# Mutating an antibody against a NIL domain

The target is a NIL domain-containing protein from Bacteroidota, possibly just one domain of it. Its binding site spans a helix, neighbouring strands and loops, mixing hydrophobic, acidic and basic side chains.

Target sequence: MKLNLLSCDAQRPDRRAIANCIVAISSNISESLSNELTGILLEGDAVEIEIEDKDTASALRALRKLDIDYEIIE

Starting antibody Fv: VH: QVQLVESGGGVVQPGRSLRLSCAASGFIFKYAIMHWVRQTPDRGLEWVAIIEDDGSEKFYADSVKGRFTISRDNYKNTLYLQMNSLRAEDTAVYFCARAADSPRSRFLLKYWGQGTLVTVSS VL: DIQMTQSPSTLSASVGDRVTITCRASQSIYDTLAWYQQKPGKAPKLLIYKASRLFTGVPSRFSGSGSGTEFTLTISGLQPDDFVTYYCLQYDSPGTFGQGTKVEIK

In silico complex, binder last:
């Protein structure tokens, strides 16, 4: 499943937690790429990630806990 | 493309019931938080109800609490509004809407249907 | 309940003008403010969220600003399709809309 991460709507985004979450839920994203994607997301640009279908519900819950808005691409 | 199509509106007498439907496509409905909103020329836009993606939590505006029930069928990708004990002041165009997916933005309405008119009159 | 006061109710302008619409909240809503455009007989369309963020596909002539209790929608270089009605929405709590601003051609 592909997700388009649109924004982080938290008043004080936890940059480290977001980067760790992206590594944890993504199929093939390194820690360094995740840090870069987190920076892009926090600057207000969308980032695309791929997650495994078996983990979809837990991944979506993790993103919601961090106030990340997303869009499912399929 | 996200599409929301409302149906079931019509003219009914006060005290009667009506059920609205909203057919959803272009997104995975079972992961979306959904709303009903209504609009009249004199009162403008008014939030009516919200339902969580799994249907576990539902919330209503005070003006409809106890009379209206929001529900969803995630198998049919359909949102419903059961409207009982209808009053003249319930006359409005009713929209279904898809919310933003973050907790802080769950009342942010990203996509709207085109609406269905409900007229409650003698 | 959070009340939203939107002004002006009606605004006359010409194509190419810059116009400003204001919404004021009865209490702080931080940045949880959205702007919508509604054409006659159509549903509202999201323009701006989080006070200043442009929604996908929205032209850059639309911009938003503000935080706390006072918020502004600015349309720079009005186009013919922009002479419609605009609403603000607070979404810090169950949604409350402004009364709307109709932008009319002069």
């Amino acid at each position: 499943m592909k997700l388009n991460l649109l924004s982080c709507d938290a008043q004080r985004p936890d940059r480290r937690a977001i980067a760790n979450c992206i590594v944890a839920i993504s199929s093939n994203i390194s820690e360094s790429l995740s840090n870069e994607l987190t920076g892009i997301l926090l600057e207000g640009d969308a980032v695309e990630i791929e997650i495994e279908d078996k983990d979809t519900a837990s991944a979506l819950r993790a993103l919601r806990k961090l106030d990340i808005d997303y869009e499912i691409i399929e | 493309q996200v599409q929301l199509v409302e149906s079931g509106g019509g003219v009914v007498q006060p005290g009667r019931s009506l059920r609205l439907s909203c057919a959803a496509s272009g997104f995975i409905f079972k992961y979306a938080i959904m709303h009903w909103v209504r609009q009249t020329p004199d009162r403008g836009l008014e939030w009516v109800a919200i339902i969580e993606d799994d249907g576990s939590e539902k919330f209503y505006a005070d003006s409809v609490k106890g009379r209206f029930t929001i529900s969803r069928d995630n198998y049919k990708n359909t949102l419903y509004l059961q409207m009982n004990s209808l009053r003249a002041e319930d006359t409005a165009v009713y929209f279904c809407a898809r919310a933003a997916d973050s907790p802080r933005s769950r009342f942010l309405l990203k996509y709207w249907g085109q609406g269905t008119l409900v007229t409650v009159s003698s | 309940d959070i009340q939203m006061t939107q002004s002006p109710s009606t605004l006359s302008a010409s194509v190419g003008d810059r116009v400003t619409i204001t919404c004021r909240a009865s209490q702080s809503i931080y940045d949880t403010l959205a702007w919508y455009q509604q054409k006659p007989g159509k549903a509202p369309k999201l323009l701006i969220y989080k006070a200043s963020r442009l929604f996908t596909g929205v032209p850059s002539r639309f911009s938003g600003s503000g935080s706390g209790t006072e918020f502004t929608l600015t349309i720079s270089g009005l186009q013919p399709d922009d002479f419609v009605t605009y609403y603000c929405l607070q979404y810090d709590s169950p949604g409350t809309f402004g009364q709307g601003t109709k932008v009319e051609i002069k």

H: and L: mark the antibody's heavy and light chains, each numbered sequentially; unprefixed residues belong to the target. All structures and binding effects here are computed predictions, not measurements. Each design is compared with the baseline, the best design so far.

## 1. H:Ser105 and L:Tyr49

Problem: In CDR-H3, H:Ser105 hydrogen-bonds to Asp9, while framework L:Tyr49 grazes Ser7. What is the likely effect of alanine in place of H:Ser105 and threonine in place of L:Tyr49?

Solution: Likely a loss in binding. No reliable pose emerges. Alanine lacks the hydroxyl that meets Asp9, though either mutation could be responsible.

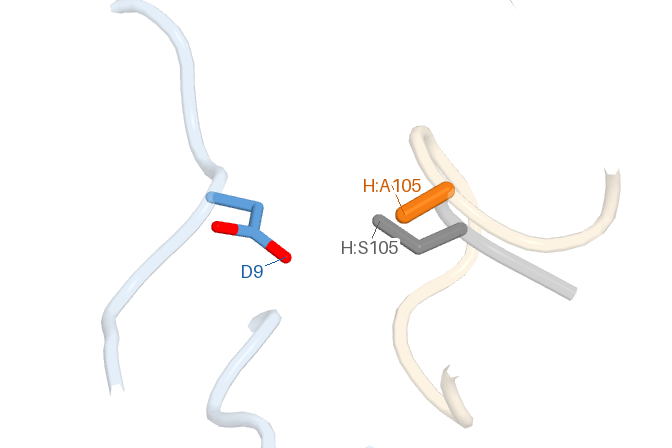
Alanine in place of H:Ser105 near Asp9, with the old side chain gray, the new one orange and target residues blue. Only one of the repeated predictions is pictured each time, with dashes for its possible hydrogen bonds; the text goes by what most predictions agree on, which may be fewer bonds.

## 2. H:Tyr31 and H:Ala100

Problem: In CDR-H1, H:Tyr31 rests on Thr56, Leu60 and Ile72, its backbone bonding to Arg64; H:Ala100 brushes Asp69. Does glutamate in place of H:Tyr31, with proline in place of H:Ala100, make a better binder?

Solution: No, a poorer one is predicted. Proline packs on Asp69 and glutamate pairs with Arg64, but H:Asp53 and H:Asp101 lose their salt bridges to that arginine. The ring's packing also goes, so the new bridge probably costs more than it brings.

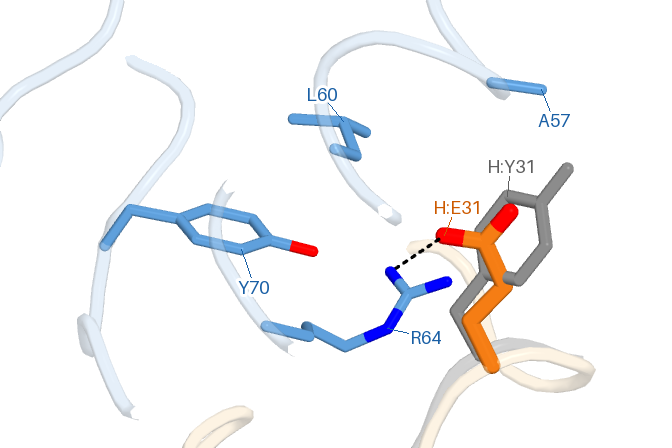
Glutamate in place of H:Tyr31 near Ala57, Leu60, Arg64 and Tyr70, with the old binder laid onto the new pose.

## 3. H:Pro103 and H:Arg104

Problem: In CDR-H3, H:Pro103 lies against Arg64, and H:Arg104 packs on Asp9 and salt-bridges Asp67. How do threonine in place of H:Pro103 and lysine in place of H:Arg104 compare with the baseline?

Solution: They probably underperform it. The binder's placement becomes uncertain. Lysine keeps the charge but lacks arginine's broad hydrogen-bonding head, which may matter, as may the threonine.

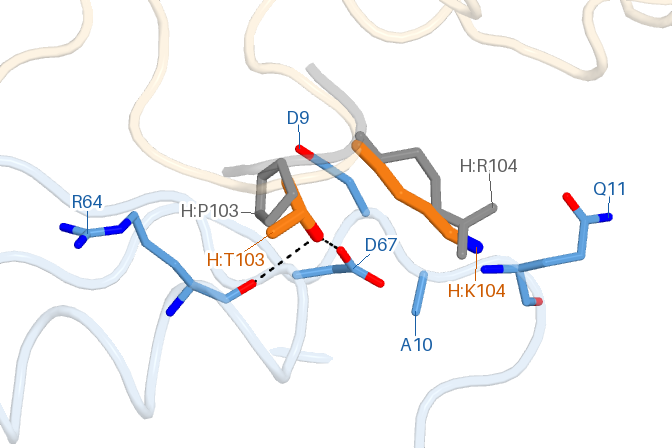
Threonine in place of H:Pro103 and lysine in place of H:Arg104, near Asp9, Arg64 and Asp67.

## 4. H:Arg98 and H:Tyr111

Problem: At the base of CDR-H3, H:Arg98 skims Tyr70 and H:Tyr111 hydrogen-bonds to Glu71. Would histidine in place of H:Arg98 and phenylalanine in place of H:Tyr111 tighten or loosen the grip?

Solution: Loosen it greatly, by prediction, leaving no dependable pose. Phenylalanine has no hydroxyl for Glu71, and histidine may support the loop less well.

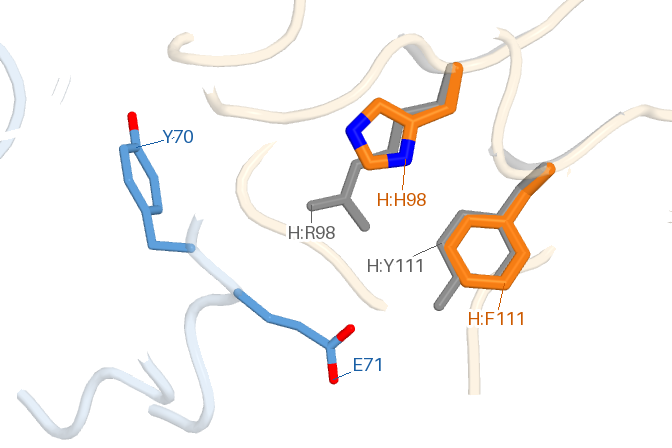
Histidine in place of H:Arg98 and phenylalanine in place of H:Tyr111 near Tyr70 and Glu71, laid onto the earlier pose.

## 5. H:Lys110

Problem: H:Lys110 in CDR-H3 forms a salt bridge with Asp69. Is binding better with isoleucine in place of H:Lys110?

Solution: No, it is predicted to be far worse, and the pose is unresolved. This lone mutation suggests that Asp69 needs a positive partner, especially with the like-charged H:Asp101 nearby.

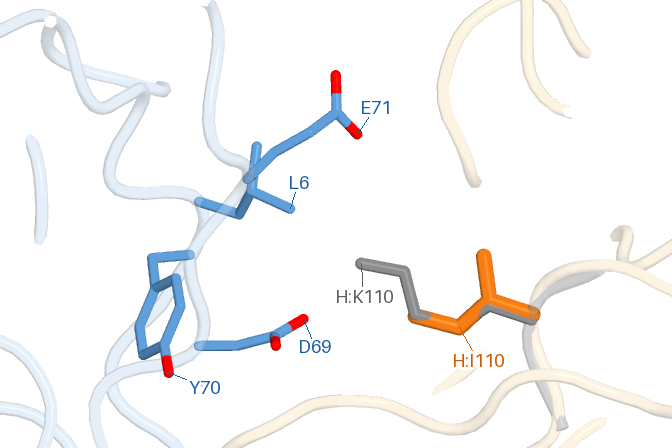
Isoleucine in place of H:Lys110 near Leu6, Asp69, Tyr70 and Glu71, laid onto the earlier pose.

## 6. H:Arg104 and L:Tyr30

Problem: H:Arg104 meets Asp9 and Asp67, and L:Tyr30 in CDR-L1 leans on Gln11. What should we expect from lysine in place of H:Arg104 and arginine in place of L:Tyr30?

Solution: Likely weaker binding, with no trustworthy pose. Both designs carrying this lysine fall short, hinting that charge alone is insufficient, but neither isolates it.

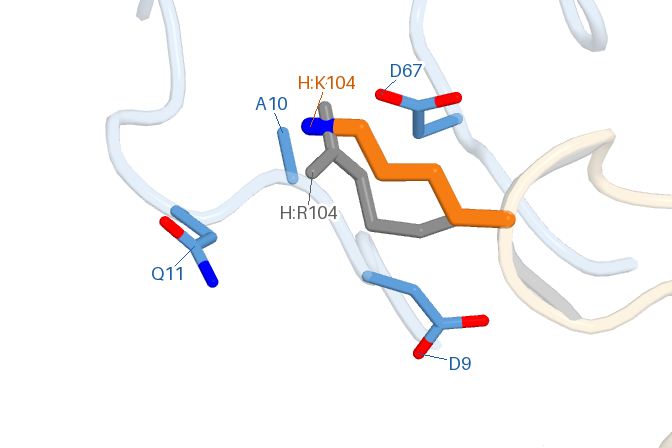
Lysine in place of H:Arg104 near Asp9, Ala10, Gln11 and Asp67.

## 7. H:Ile28 and H:Pro103

Problem: H:Ile28 in CDR-H1 touches Ile72, and H:Pro103 touches Arg64. Do tyrosine in place of H:Ile28 and glutamate in place of H:Pro103 make a better binder?

Solution: Yes, a far better one is predicted, and it becomes the baseline. Tyrosine covers Met1, Ile72 and Glu74 and hydrogen-bonds to the Glu74 backbone. Glutamate packs on Arg64 and makes a backbone-to-backbone hydrogen bond with it, while H:Asp53 gains a bridge to Arg61. The ring's reach and an acid beside the basic helix may both help.

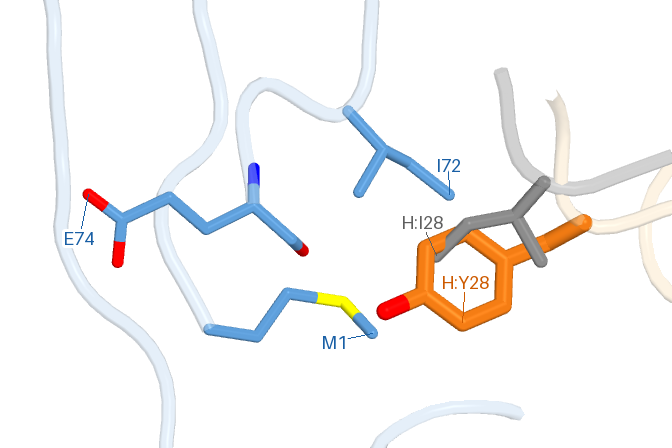
Tyrosine in place of H:Ile28 near Met1, Ile72 and Glu74.

## 8. H:Tyr31

Problem: H:Tyr31 now covers Thr56, Ala57, Leu60 and Ile72. How does glycine in place of H:Tyr31 compare with the baseline?

Solution: It probably underperforms by a wide margin. The backbone bond to Arg64 survives, but the packing vanishes, and H:Tyr28 trades its packing on Glu74 for Leu60. This largely hydrophobic patch appears to need a big side chain.

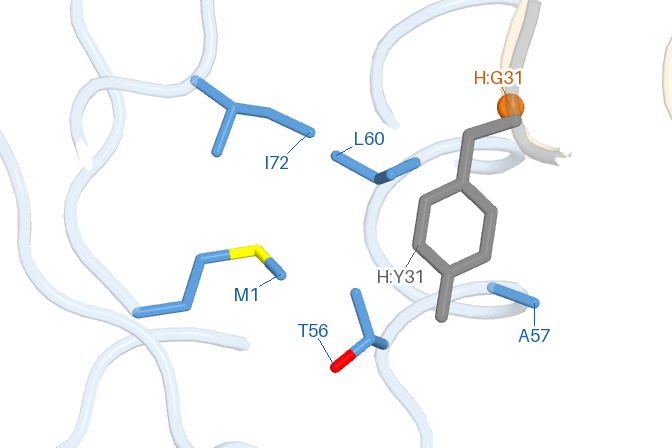
Glycine in place of H:Tyr31 near Met1, Thr56, Ala57, Leu60 and Ile72.

## 9. L:Asp31 and L:Ser93

Problem: L:Asp31 in CDR-L1 grazes Gln11, and L:Ser93 in CDR-L3 has no lasting target contact. Would asparagine in place of L:Asp31 and glycine in place of L:Ser93 tighten or loosen the grip?

Solution: Tighten it, by prediction, so both are carried forward. Neither new residue steadily touches the target, although H:Ser102 gains packing on Asp9. The contacts offer little explanation.

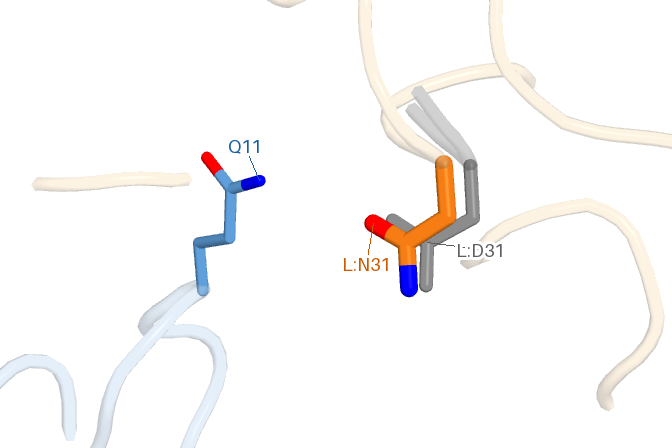
Asparagine in place of L:Asp31 near Gln11.

## 10. H:Asp53 and H:Asp101

Problem: H:Asp53 in CDR-H2 salt-bridges Arg64. H:Asp101 packs on Tyr70 and bonds through its backbone to Arg64 and Asp69, despite sharing Asp69's charge. Is binding better with tyrosine in place of H:Asp53 and glycine in place of H:Asp101?

Solution: No, it is predicted to be worse. Tyrosine only brushes Arg61 and Arg64, and glycine keeps just the bond to Asp69. The lost contacts seemingly outweigh any relief from repulsion.

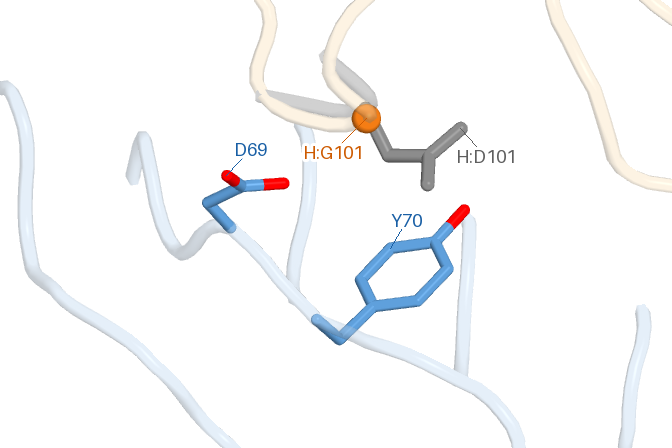
Glycine in place of H:Asp101 near Asp69 and Tyr70.

## 11. H:Arg104

Problem: H:Arg104 now packs on Asp9 and Asp67, its backbone bonding to the latter. What is the likely effect of isoleucine in place of H:Arg104?

Solution: Likely a loss in binding. Isoleucine keeps those contacts, so they do not explain the drop. Arginine's charged head may simply suit these acidic neighbours better.

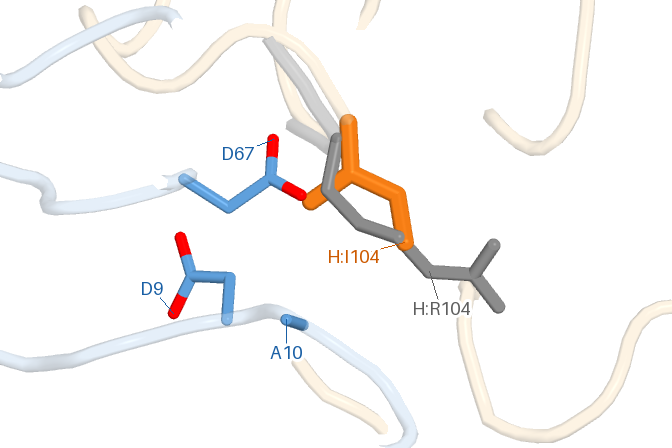
Isoleucine in place of H:Arg104 near Asp9, Ala10 and Asp67.

## 12. L:Thr32

Problem: L:Thr32 in CDR-L1 makes no steady contact with the target. Does tyrosine in place of L:Thr32 make a better binder?

Solution: Yes, it is predicted to, and it becomes the baseline. Tyrosine packs on Gln11 and hydrogen-bonds to its side chain and to the backbones of Asp9 and Gln11. L:Asn31 now bonds to Gln11 too. The longer side chain probably spans a gap that threonine cannot.

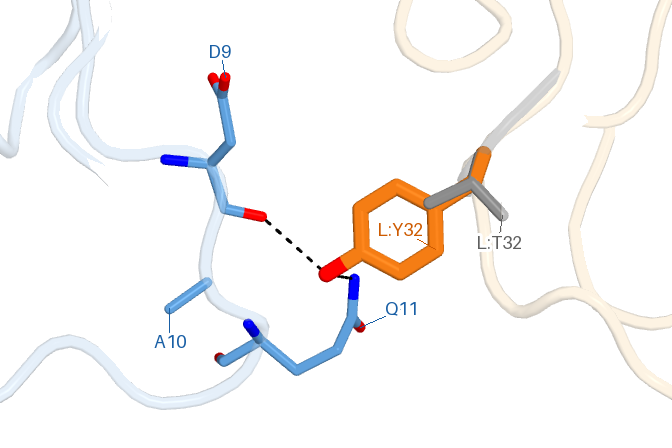
Tyrosine in place of L:Thr32 near Asp9, Ala10 and Gln11.

## 13. L:Tyr30 and L:Arg53

Problem: L:Tyr30 rests on Gln11, and L:Arg53 in CDR-L2 hydrogen-bonds to the Gly44 backbone. How do glycine in place of L:Tyr30 and histidine in place of L:Arg53 compare with the baseline?

Solution: They probably underperform it. Both positions lose steady contact, presumably because the replacements are too short, and either loss could account for the result.

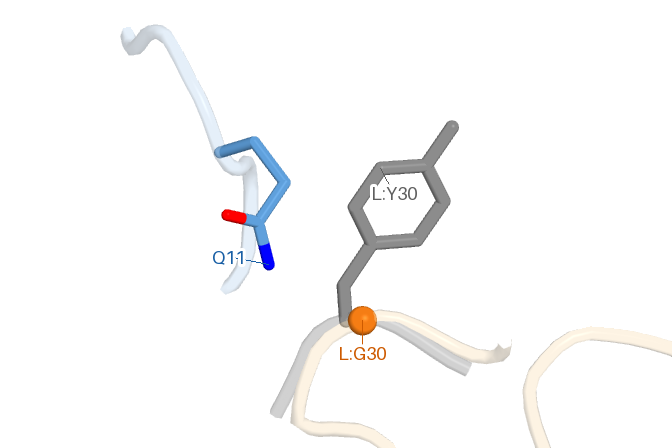
Glycine in place of L:Tyr30 near Gln11.

## 14. H:Ser102

Problem: In CDR-H3, H:Ser102 hydrogen-bonds to Asp9 and nestles against Asp67, Ile68 and Asp69. Would valine in place of H:Ser102 tighten or loosen the grip?

Solution: Loosen it sharply, by prediction. Valine touches Asp9, Asp67 and Asp69 but cannot make serine's hydrogen bond, and H:Asp101 loses its backbone bonds to Arg64 and Asp69. A branched, nonpolar group probably crowds this acidic niche.

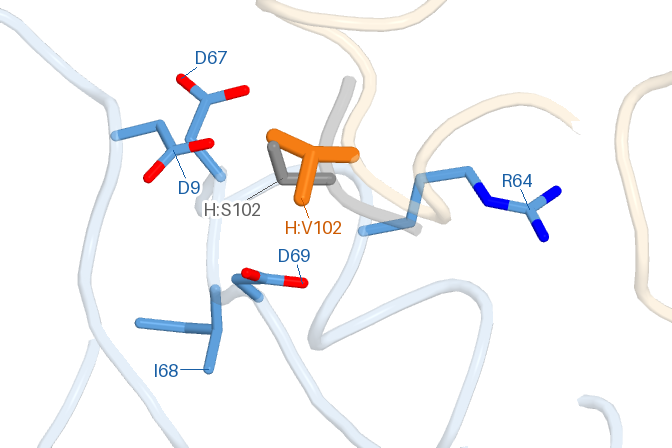
Valine in place of H:Ser102 near Asp9, Arg64, Asp67, Ile68 and Asp69.

## 15. H:Tyr31 and L:Tyr32

Problem: H:Tyr31 covers the patch around Leu60, and L:Tyr32 bonds to Asp9 and Gln11. Is binding better with methionine in place of H:Tyr31 and phenylalanine in place of L:Tyr32?

Solution: No, it is predicted to be worse. Methionine touches Ala57, Leu60 and Arg61 but misses Thr56 and Ile72. Phenylalanine still packs on Gln11 but loses the hydrogen bonds. Both the poorer coverage and the missing hydroxyl may contribute.

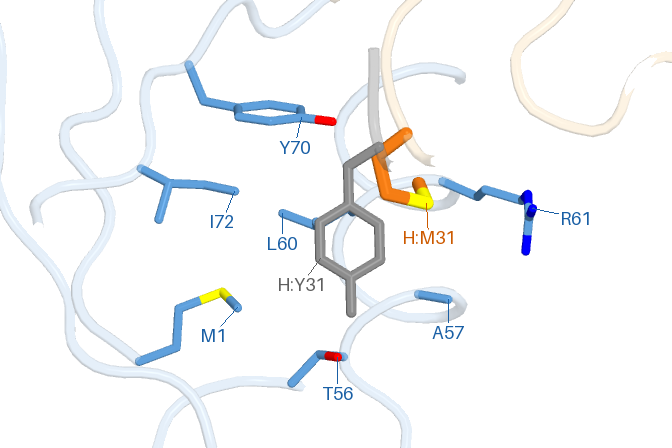
Methionine in place of H:Tyr31 near Thr56, Ala57, Leu60, Arg61 and Ile72.

## The resulting antibody

Design 12 is the best overall, predicted to bind far better than the start and with a confidently modelled interface. It carries the mutations from designs 7, 9 and 12: H:Tyr28, H:Glu103, L:Asn31, L:Gly93 and L:Tyr32.

Final sequence: VH: QVQLVESGGGVVQPGRSLRLSCAASGFYFKYAIMHWVRQTPDRGLEWVAIIEDDGSEKFYADSVKGRFTISRDNYKNTLYLQMNSLRAEDTAVYFCARAADSERSRFLLKYWGQGTLVTVSS VL: DIQMTQSPSTLSASVGDRVTITCRASQSIYNYLAWYQQKPGKAPKLLIYKASRLFTGVPSRFSGSGSGTEFTLTISGLQPDDFVTYYCLQYDGPGTFGQGTKVEIK

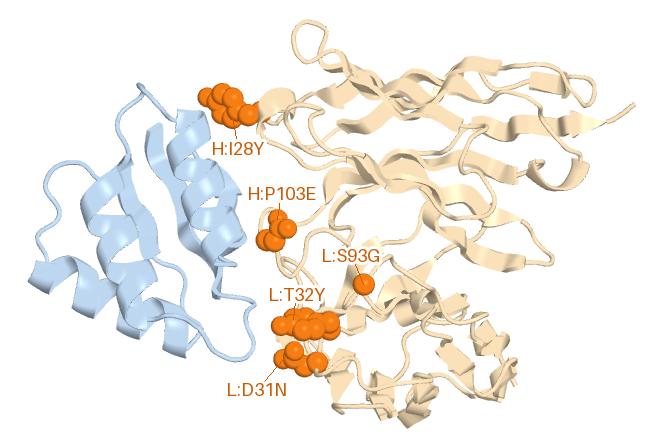
The whole final complex, with the target pale blue, the binder pale orange and side chains that differ from the start as orange spheres.

## What this target wants

The predictions favor a large aromatic at H:31 over Leu60 and Ile72, a small hydroxyl at H:102 beside Asp9, and a positive charge at H:110 for Asp69. They also favor arginine at H:104 near Asp67 and tyrosine at L:32, bonding to Asp9 and Gln11. Single mutations support each of these.

With less certainty, paired mutations point to tyrosines at H:28 and L:30, serine at H:105, and acids at H:53 and H:103 facing the helix that carries Arg61, Arg64 and Lys65.

The computed results argue against stripping contacting rings, removing bonding hydroxyls, or placing nonpolar side chains against the acidic cluster of Asp9, Asp67 and Asp69.